Designing a nanobody against the SUV3 helicase

How does a protein grip a surface where charged side chains, which are comfortable in water, lie among aromatic and aliphatic ones? That is the problem posed by a largely helical site on the mitochondrial RNA helicase DExH16 (SUV3) of Arabidopsis thaliana. Nothing here is measured in a lab: every structure and outcome is a computed prediction.

The target: LVEDILKVTGDDVEVHTYERLSPLVPLKVPVSSVSSIKTGDCLVTFSRKDIYAYKKTIERAGKHLCSVVYGSLPPETRTAQATRFNDETNDFDVLVASDAIGMGLNLNISRIIFSTLQKYDGSETRDLTVSEIKQIAGRAGRFQSKFPIGEVTCLHKEDLPLLHSSLKSPSPILERAGLFPTFDLLS

The starting nanobody: DVQLVESGGGLVQPGGSLRLSCAASGFTFSEYDVGWFRQAPGKEREFIGAISWSGYDTYYAVSEKGRFTISRDNSKNTLYLQMNSLRPEDTAVYYCAAGEYSDTMDFEYDYWGQGTLVTVSS

Co-folded model of the target and the binder:
């Protein structure tokens, strides 16, 4: 059907009133070492091997324990991991996760950290799309939550330019729709 | 010399229980994630469960949920597998393994034991 049509004026253009309810702040400094990991961080990676490798690395530093979330976890396990991460009364205050972090889970994420901007898609290693980057980064922060302002950065300085340019770019579908000041986009 | 030595296997009747041990030497056991695998004749090796280096996280194959319990004692460099409600299809050689990651079958384990046979038969 009709693609989402955005509003770019003060008129009733729903696409242009589709803005985040909470701010997203792209940081200019990477998280270059485990010592810079903080409560509420979500380190995003794209294989189960890397999830558990980063979990171990962070936990060995002795300041945080990590919950994990990825797509092949059973639903009850995903819920338990999310609950443990959100629980302020224990030391499981960092999340290591795949791009599946929005699969119906309530996660109080303060800062998204991309371990890489590339993923293996089942046939080849490729760059994340602008849409994928925006969707993942948008999981940081929630207006009516413990972390109302979301932050996003990378592990590696070399990835910051692509992250920043992706966050400033309109989505390909939204860019087409946004060139026509229209209202009420479906979906 | 790195060694992982399983023990506690044997013949048990259906519905019975068995506790396997895996004694580790030659490496810093407390820094490794450890797990149990099994392999029945003519079948691929199957993940049973794993426990993280710190003991805070345990993982089990879905098929084994509720019947098997994995634990570790870092002061004794030993990994355990408590198996309850055993069935004939649990008949296999059981292996312990140690590696850098606590995980399922997707992780590469660095060290493997030689296995202990468990036979569940009337």
């Amino acid at each position: 059907l009709v693609e989402d049509i955005l509003k770019v004026t003060g008129d009733d253009v729903e696409v242009h009133t589709y803005e985040r309810l909470s701010p997203l702040v792209p940081l200019k400094v990477p998280v270059s070492s485990v010592s810079s990991i903080k409560t509420g961080d979500c380190l995003v990676t794209f294989s189960r091997k890397d999830i558990y490798a980063y979990k171990k690395t962070i936990e060995r530093a002795g300041k945080h324990l990590c919950s994990v979330v990825y797509g092949s976890l059973p639903p009850e396990t995903r819920t338990a991991q999310a609950t443990r991460f959100n629980d302020e009364t224990n030391d499981f205050d960092v999340l290591v996760a795949s791009d599946a972090i929005g699969m119906g889970l309530n996660l109080n994420i303060s800062r998204i950290i991309f371990s890489t901007l590339q993923k293996y898609d089942g046939s080849e290693t490729r760059d994340l799309t602008v849409s994928e980057i925006k969707q993942i980064a948008g999981r940081a922060g929630r207006f009516q939550s413990k972390f109302p302002i979301g932050e996003v950065t990378c592990l590696h300085k070399e990835d910051l330019p692509l992250l920043h340019s992706s966050l400033k770019s309109p989505s390909p579908i939204l860019e087409r729709a946004g060139l026509f000041p229209t209202f009420d986009l479906l979906s | 010399d790195v060694q992982l030595v399983e023990s506690g296997g044997g013949l048990v009747q259906p519905g019975g229980s068995l506790r396997l041990s895996c004694a580790a030497s030659g490496f810093t056991f407390s820094e490794y994630d450890v797990g149990w695998f099994r392999q029945a004749p003519g079948k691929e090796r199957e993940f049973i469960g794993a426990i993280s280096w710190s003991g805070y996280d345990t993982y089990y194959a879905v098929s084994e949920k509720g019947r098997f319990t994995i634990s570790r004692d870092n002061s004794k460099n030993t990994l355990y597998l408590q198996m309850n409600s055993l069935r004939p299809e649990d008949t296999a050689v059981y292996y312990c393994a140690a590696g850098e990651y606590s995980d399922t079958m997707d992780f590469e384990y660095d060290y493997w034991g030689q296995g202990t046979l468990v036979t569940v038969s009337s």

Numbering runs sequentially along each chain, and CDR1, CDR2 and CDR3 are the nanobody's variable loops. Each mutant is made from the template, the best design so far. The first template is the starting nanobody, which the calculation cannot place reliably on the target.

What happens with threonine in place of Tyr59 in CDR2 and phenylalanine in place of Met105 in CDR3? Predicted binding is unchanged and remains poor. One loop loses an aromatic ring and another gains one, but neither design settles into a position from which contacts can be read. The template stays.

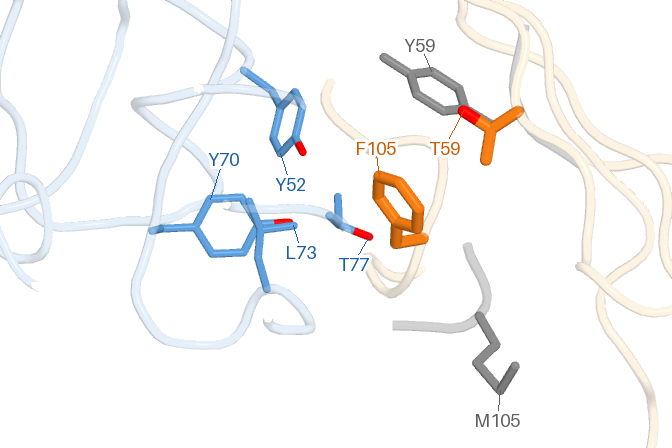
Phenylalanine in place of Met105 and threonine in place of Tyr59, with the old binder laid onto the new pose, old side chains gray, new ones orange, and target Tyr52, Tyr70, Leu73 and Thr77 blue. Here and below, any dashes link polar atoms that lie close in one sampled model; only those that persist from model to model count as bonds in the text.

What about glutamate in place of Trp53 and tyrosine in place of Asp57 in CDR2, with tryptophan in place of Glu100 in CDR3? The modelled interface is just as poor. Redistributing acids and rings leaves the placement uncertain, so there are no contacts to interpret, and the edits are dropped.

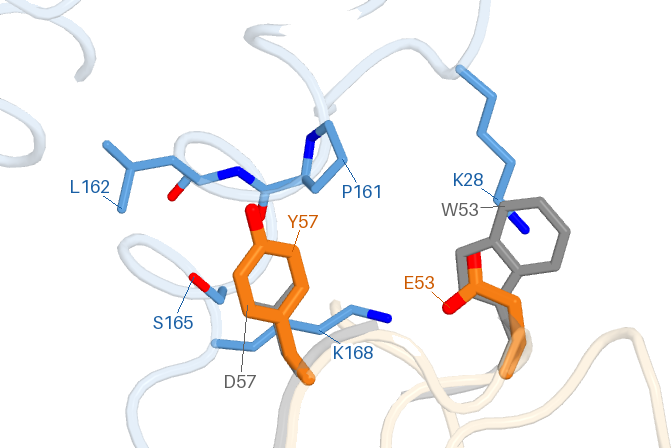
Tyrosine in place of Asp57 and glutamate in place of Trp53, old binder overlaid on the new pose, with target Lys28, Pro161, Leu162, Ser165 and Lys168.

How does CDR3 respond to glutamate in place of Asp103, proline in place of Thr104 and leucine in place of Met105? Predicted binding is improved, and this mutant becomes the template. The nanobody now has a defined position. Its Glu103 lies against target Arg48 and Tyr52, pairing its negative charge with the arginine in a salt bridge. Its Pro104 rests on the same tyrosine, a common partner for proline's ring, while Leu105 grazes target Tyr70. The three edits arrive together and share the credit.

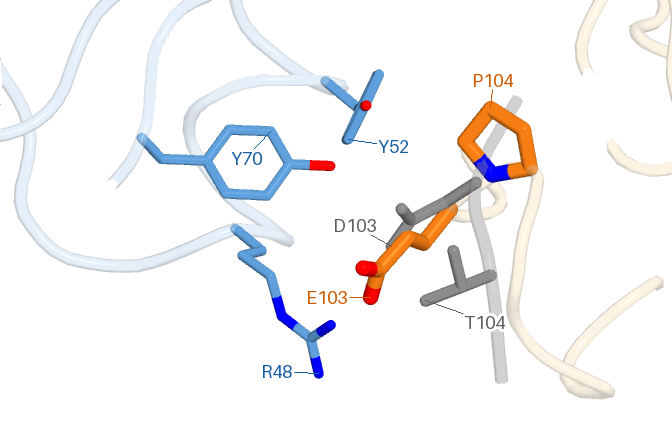
Glutamate in place of Asp103 and proline in place of Thr104, with target Arg48, Tyr52 and Tyr70.

What if this loop takes proline in place of Ser102, aspartate in place of Glu103 and threonine in place of Pro104? The calculation disfavors the mutant, and its placement becomes uncertain. Ser102 has no lasting target contact to lose, but the other two edits replace residues that hold target Arg48 and Tyr52, which may account for the decline.

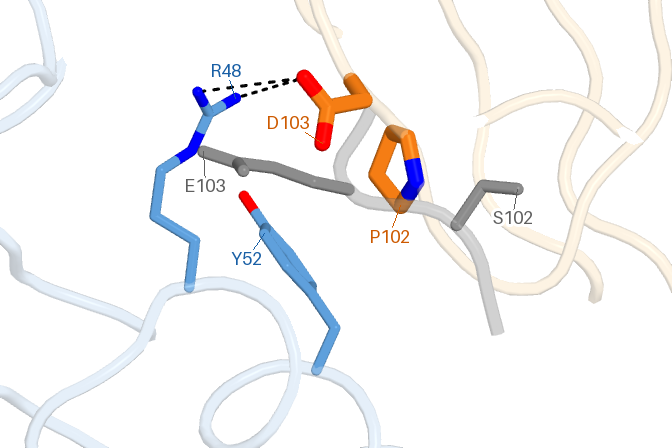
Aspartate in place of Glu103 and proline in place of Ser102, old binder overlaid on the new pose, with target Arg48 and Tyr52.

And aspartate in place of Glu103, threonine in place of Pro104 and isoleucine in place of Leu105? Predicted binding is reduced, again with no dependable placement. This mutant and the previous one both shorten the acid and remove the proline that meets target Tyr52. Suspicion falls on those shared edits, though it cannot yet be divided between them.

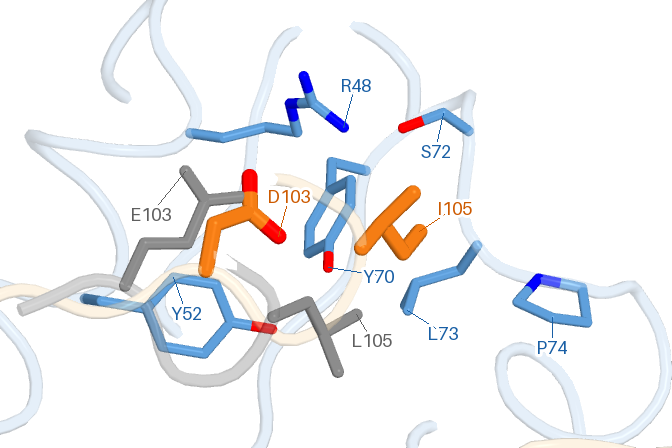
Aspartate in place of Glu103 and isoleucine in place of Leu105, with target Arg48, Tyr52, Tyr70, Leu73 and Pro74.

What comes of aspartate in place of Glu103 with serine in place of Tyr109, also in CDR3? Predicted binding is about the same, so the template stands. The shorter acid keeps target Tyr52 but loses Arg48, and position 109 makes no steady contact either way. The nanobody shifts, so that target Lys56 meets binder Glu100 and Tyr101 and gives up contacts with binder Glu31 and Trp53. Aspartate appears tolerable, which points to the loss of Pro104 as the likelier problem in the preceding pair.

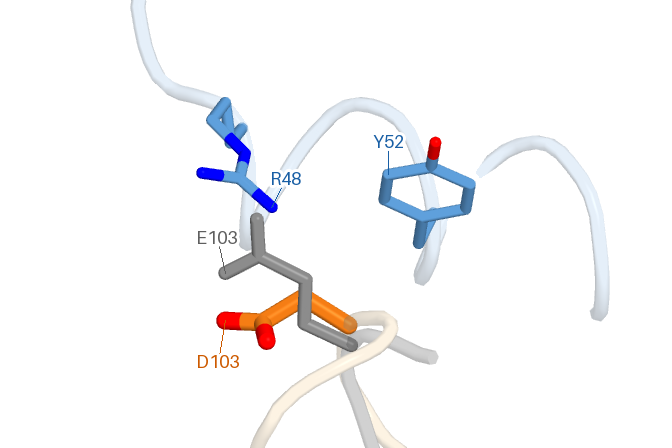
Aspartate in place of Glu103, with target Arg48 and Tyr52.

What does aspartate in place of Glu103 do alongside phenylalanine in place of Leu105? The modelled interface improves greatly, and this is the new template. Where leucine only brushes target Tyr70, the broad phenyl ring settles against target Leu73, Pro74 and Thr77, plausibly shielding their nonpolar surface from water. Binder Asp103 keeps the glutamate's contacts, salt bridge included, and adds packing and a hydrogen bond with target Tyr70. Binder Tyr101 also gains contact with target Lys49. Since aspartate brings no gain in the previous mutant, phenylalanine seems the main contributor.

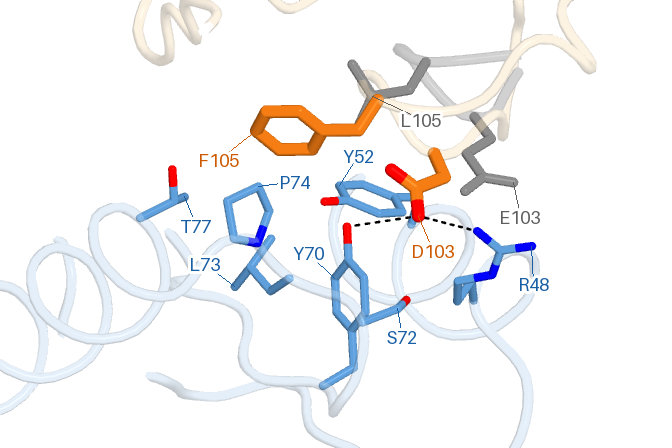
Aspartate in place of Glu103 and phenylalanine in place of Leu105, with target Arg48, Tyr52, Tyr70, Leu73, Pro74 and Thr77.

How do serine in place of Gly99 and tyrosine in place of Pro104, both in CDR3, fare? They are predicted to diminish binding sharply, and no reliable placement remains. Tyrosine may be too bulky for proline's seat on target Tyr52. Yet Gly99, despite having no steady target contact, could matter to the loop's shape, so either edit may be responsible.

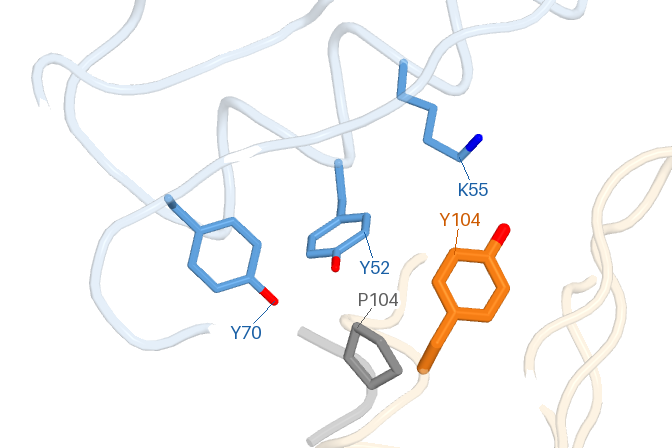
Tyrosine in place of Pro104, with target Tyr52, Lys55 and Tyr70.

What follows from tyrosine in place of Asp33 in CDR1, with glutamate in place of Asp103 and leucine in place of Phe105? The calculation strongly disfavors them. The CDR3 edits undo the latest gain, including the ring's contact with target Leu73, Pro74 and Thr77. The earlier template has a defined position with that same CDR3 and this mutant does not, so replacing Asp33 probably costs something too, although it has no stable target contact in the template.

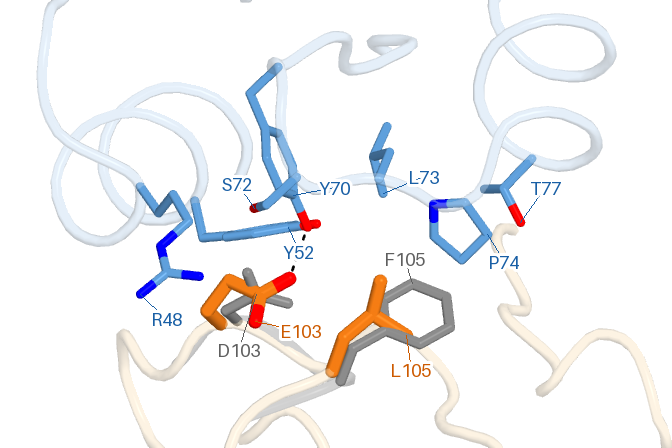
Glutamate in place of Asp103 and leucine in place of Phe105, with target Arg48, Tyr52, Tyr70, Leu73, Pro74 and Thr77.

What is the effect of tryptophan in place of Pro104 and leucine in place of Phe105? The modelled interface deteriorates severely, leaving the nanobody's position unresolved. A large ring one residue earlier apparently cannot stand in for proline on target Tyr52 and phenylalanine on the patch around target Leu73.

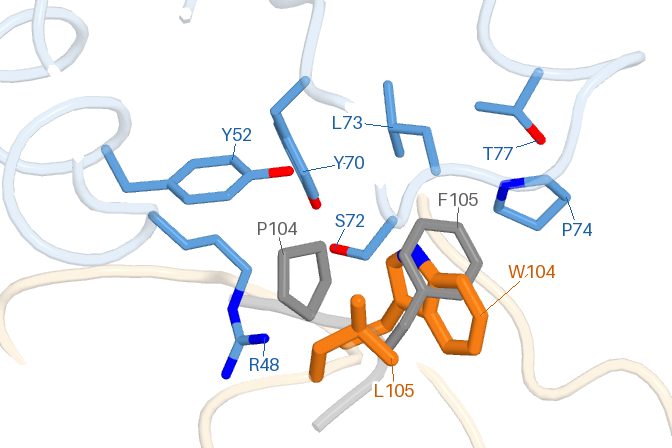
Leucine in place of Phe105 and tryptophan in place of Pro104, with target Arg48, Tyr52, Tyr70, Leu73, Pro74 and Thr77.

How about aspartate in place of Ser30 in CDR1, with leucine in place of Phe105? Predicted binding is greatly reduced, and the placement is lost. Ser30 has no consistent partner on the target, so the missing phenyl ring is the readier explanation, though the added charge may contribute.

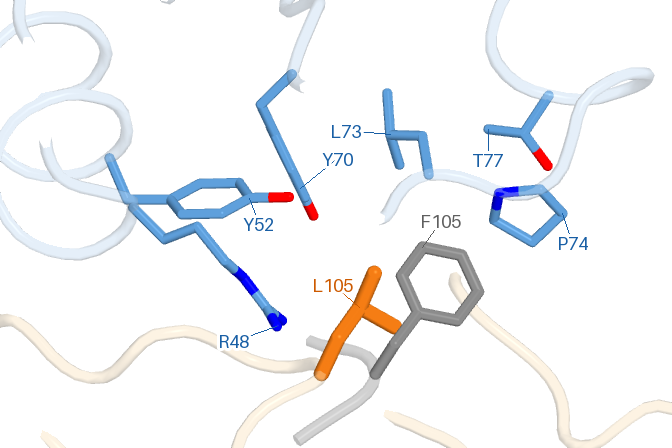
Leucine in place of Phe105, with target Arg48, Tyr52, Tyr70, Leu73, Pro74 and Thr77.

Where do tyrosine in place of Pro104 and leucine in place of Phe105 lead? This mutant is heavily disfavored by the calculation and cannot be placed with confidence. As with the tryptophan mutant, two residues that rest on the target are replaced at once, and their costs cannot be separated.

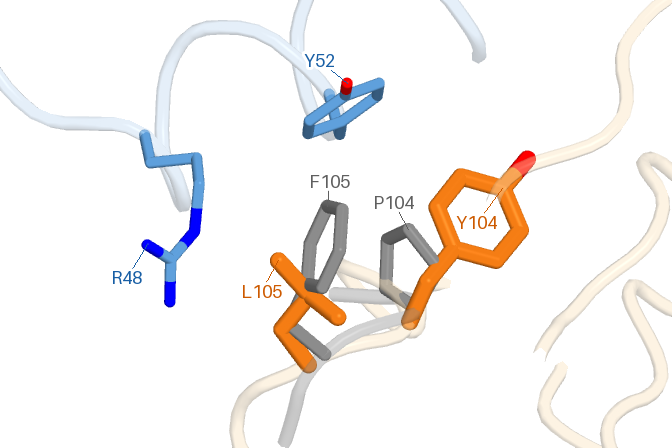
Leucine in place of Phe105 and tyrosine in place of Pro104, old binder overlaid on the new pose, with target Arg48 and Tyr52.

What does proline in place of Ser102 do alone? It is predicted to boost binding, and it joins the template. Both residues only skim target Tyr52, so local contact does not explain the gain. Elsewhere, binder Asp33 forms a new salt bridge with target Lys56. Proline restricts the backbone and may steady CDR3 in a useful shape. Any such benefit seems to depend on its neighbors, since the earlier mutant combining Pro102 with Thr104 and Leu105 is disfavored.

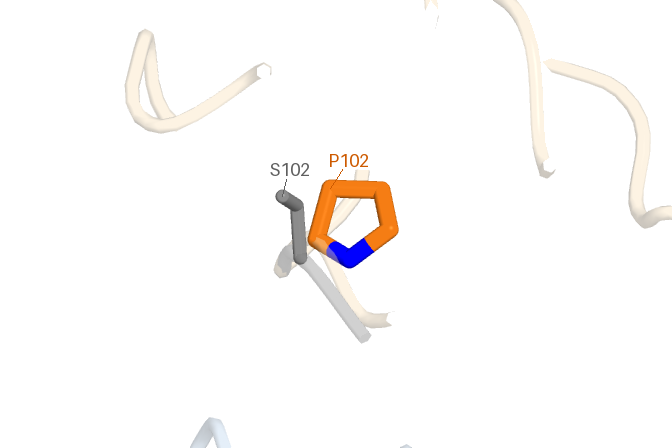
Proline in place of Ser102, with no target residue near enough to draw.

What does leucine in place of Phe105 do alone? Predicted binding is reduced, and the template keeps phenylalanine. Leucine lies against target Arg48 and gives up the ring's contacts with Leu73, Pro74 and Thr77. Binder Asp103 loses its packing on target Tyr52 and its hydrogen bond to Tyr70, and binder Asp106 loses its salt bridge to target Arg48. New contacts from binder Asp33, Tyr56 and Tyr59 do not compensate. This single edit isolates the ring's value and suggests that it also helps position its neighbors.

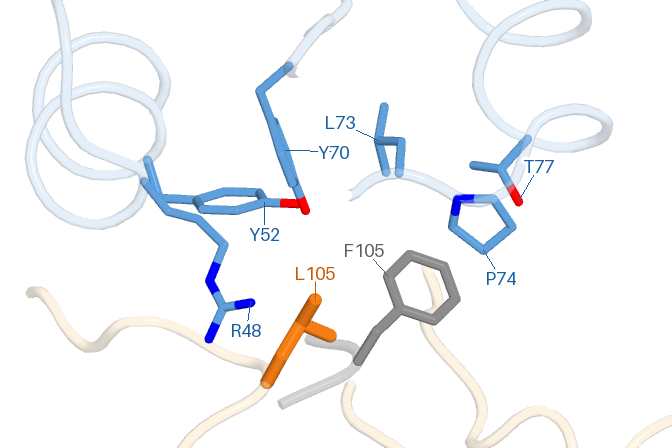
Leucine in place of Phe105, with target Arg48, Tyr52, Tyr70, Leu73, Pro74 and Thr77.

The best design overall carries proline in place of Ser102, proline in place of Thr104 and phenylalanine in place of Met105. Its interface is confidently modelled, and its predicted binding is far better than the starting nanobody's.

Its sequence: DVQLVESGGGLVQPGGSLRLSCAASGFTFSEYDVGWFRQAPGKEREFIGAISWSGYDTYYAVSEKGRFTISRDNSKNTLYLQMNSLRPEDTAVYYCAAGEYPDPFDFEYDYWGQGTLVTVSS

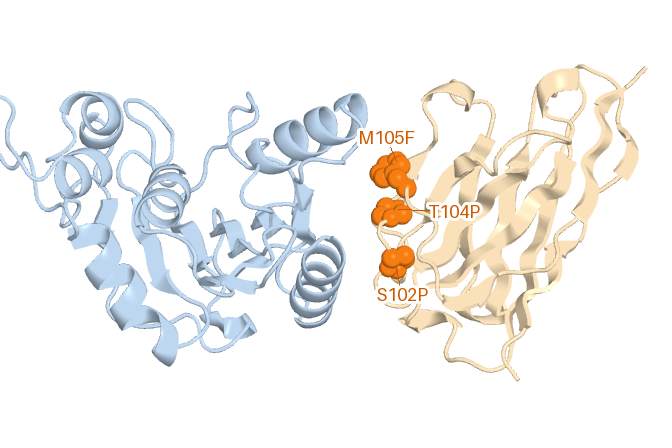
The whole final complex, with the target pale blue, the binder pale orange and side chains that differ from the start as orange spheres.

So what does this target want from a binder? The predictions favor a CDR3 with phenylalanine at 105 to cover target Leu73, Pro74 and Thr77, proline at 104 against target Tyr52, and proline at 102, probably for shape. They favor acids facing the target's positive charges: binder Asp103 and Asp106 at target Arg48, binder Asp33 at target Lys56, and binder Asp57 at target Lys55 and Arg84, despite the like charge of target Glu59 nearby. Binder Asp103 also hydrogen-bonds to target Tyr70.

The binder's aromatic Trp53, Tyr56, Tyr59 and Tyr101 supply further packing, and its Glu31 and Glu100 make backbone hydrogen bonds with target Lys56, though none of these is tested alone. The predictions argue against leucine in place of Phe105. They also caution against replacing Pro104 with threonine or a large aromatic residue, although those edits only ever appear alongside others.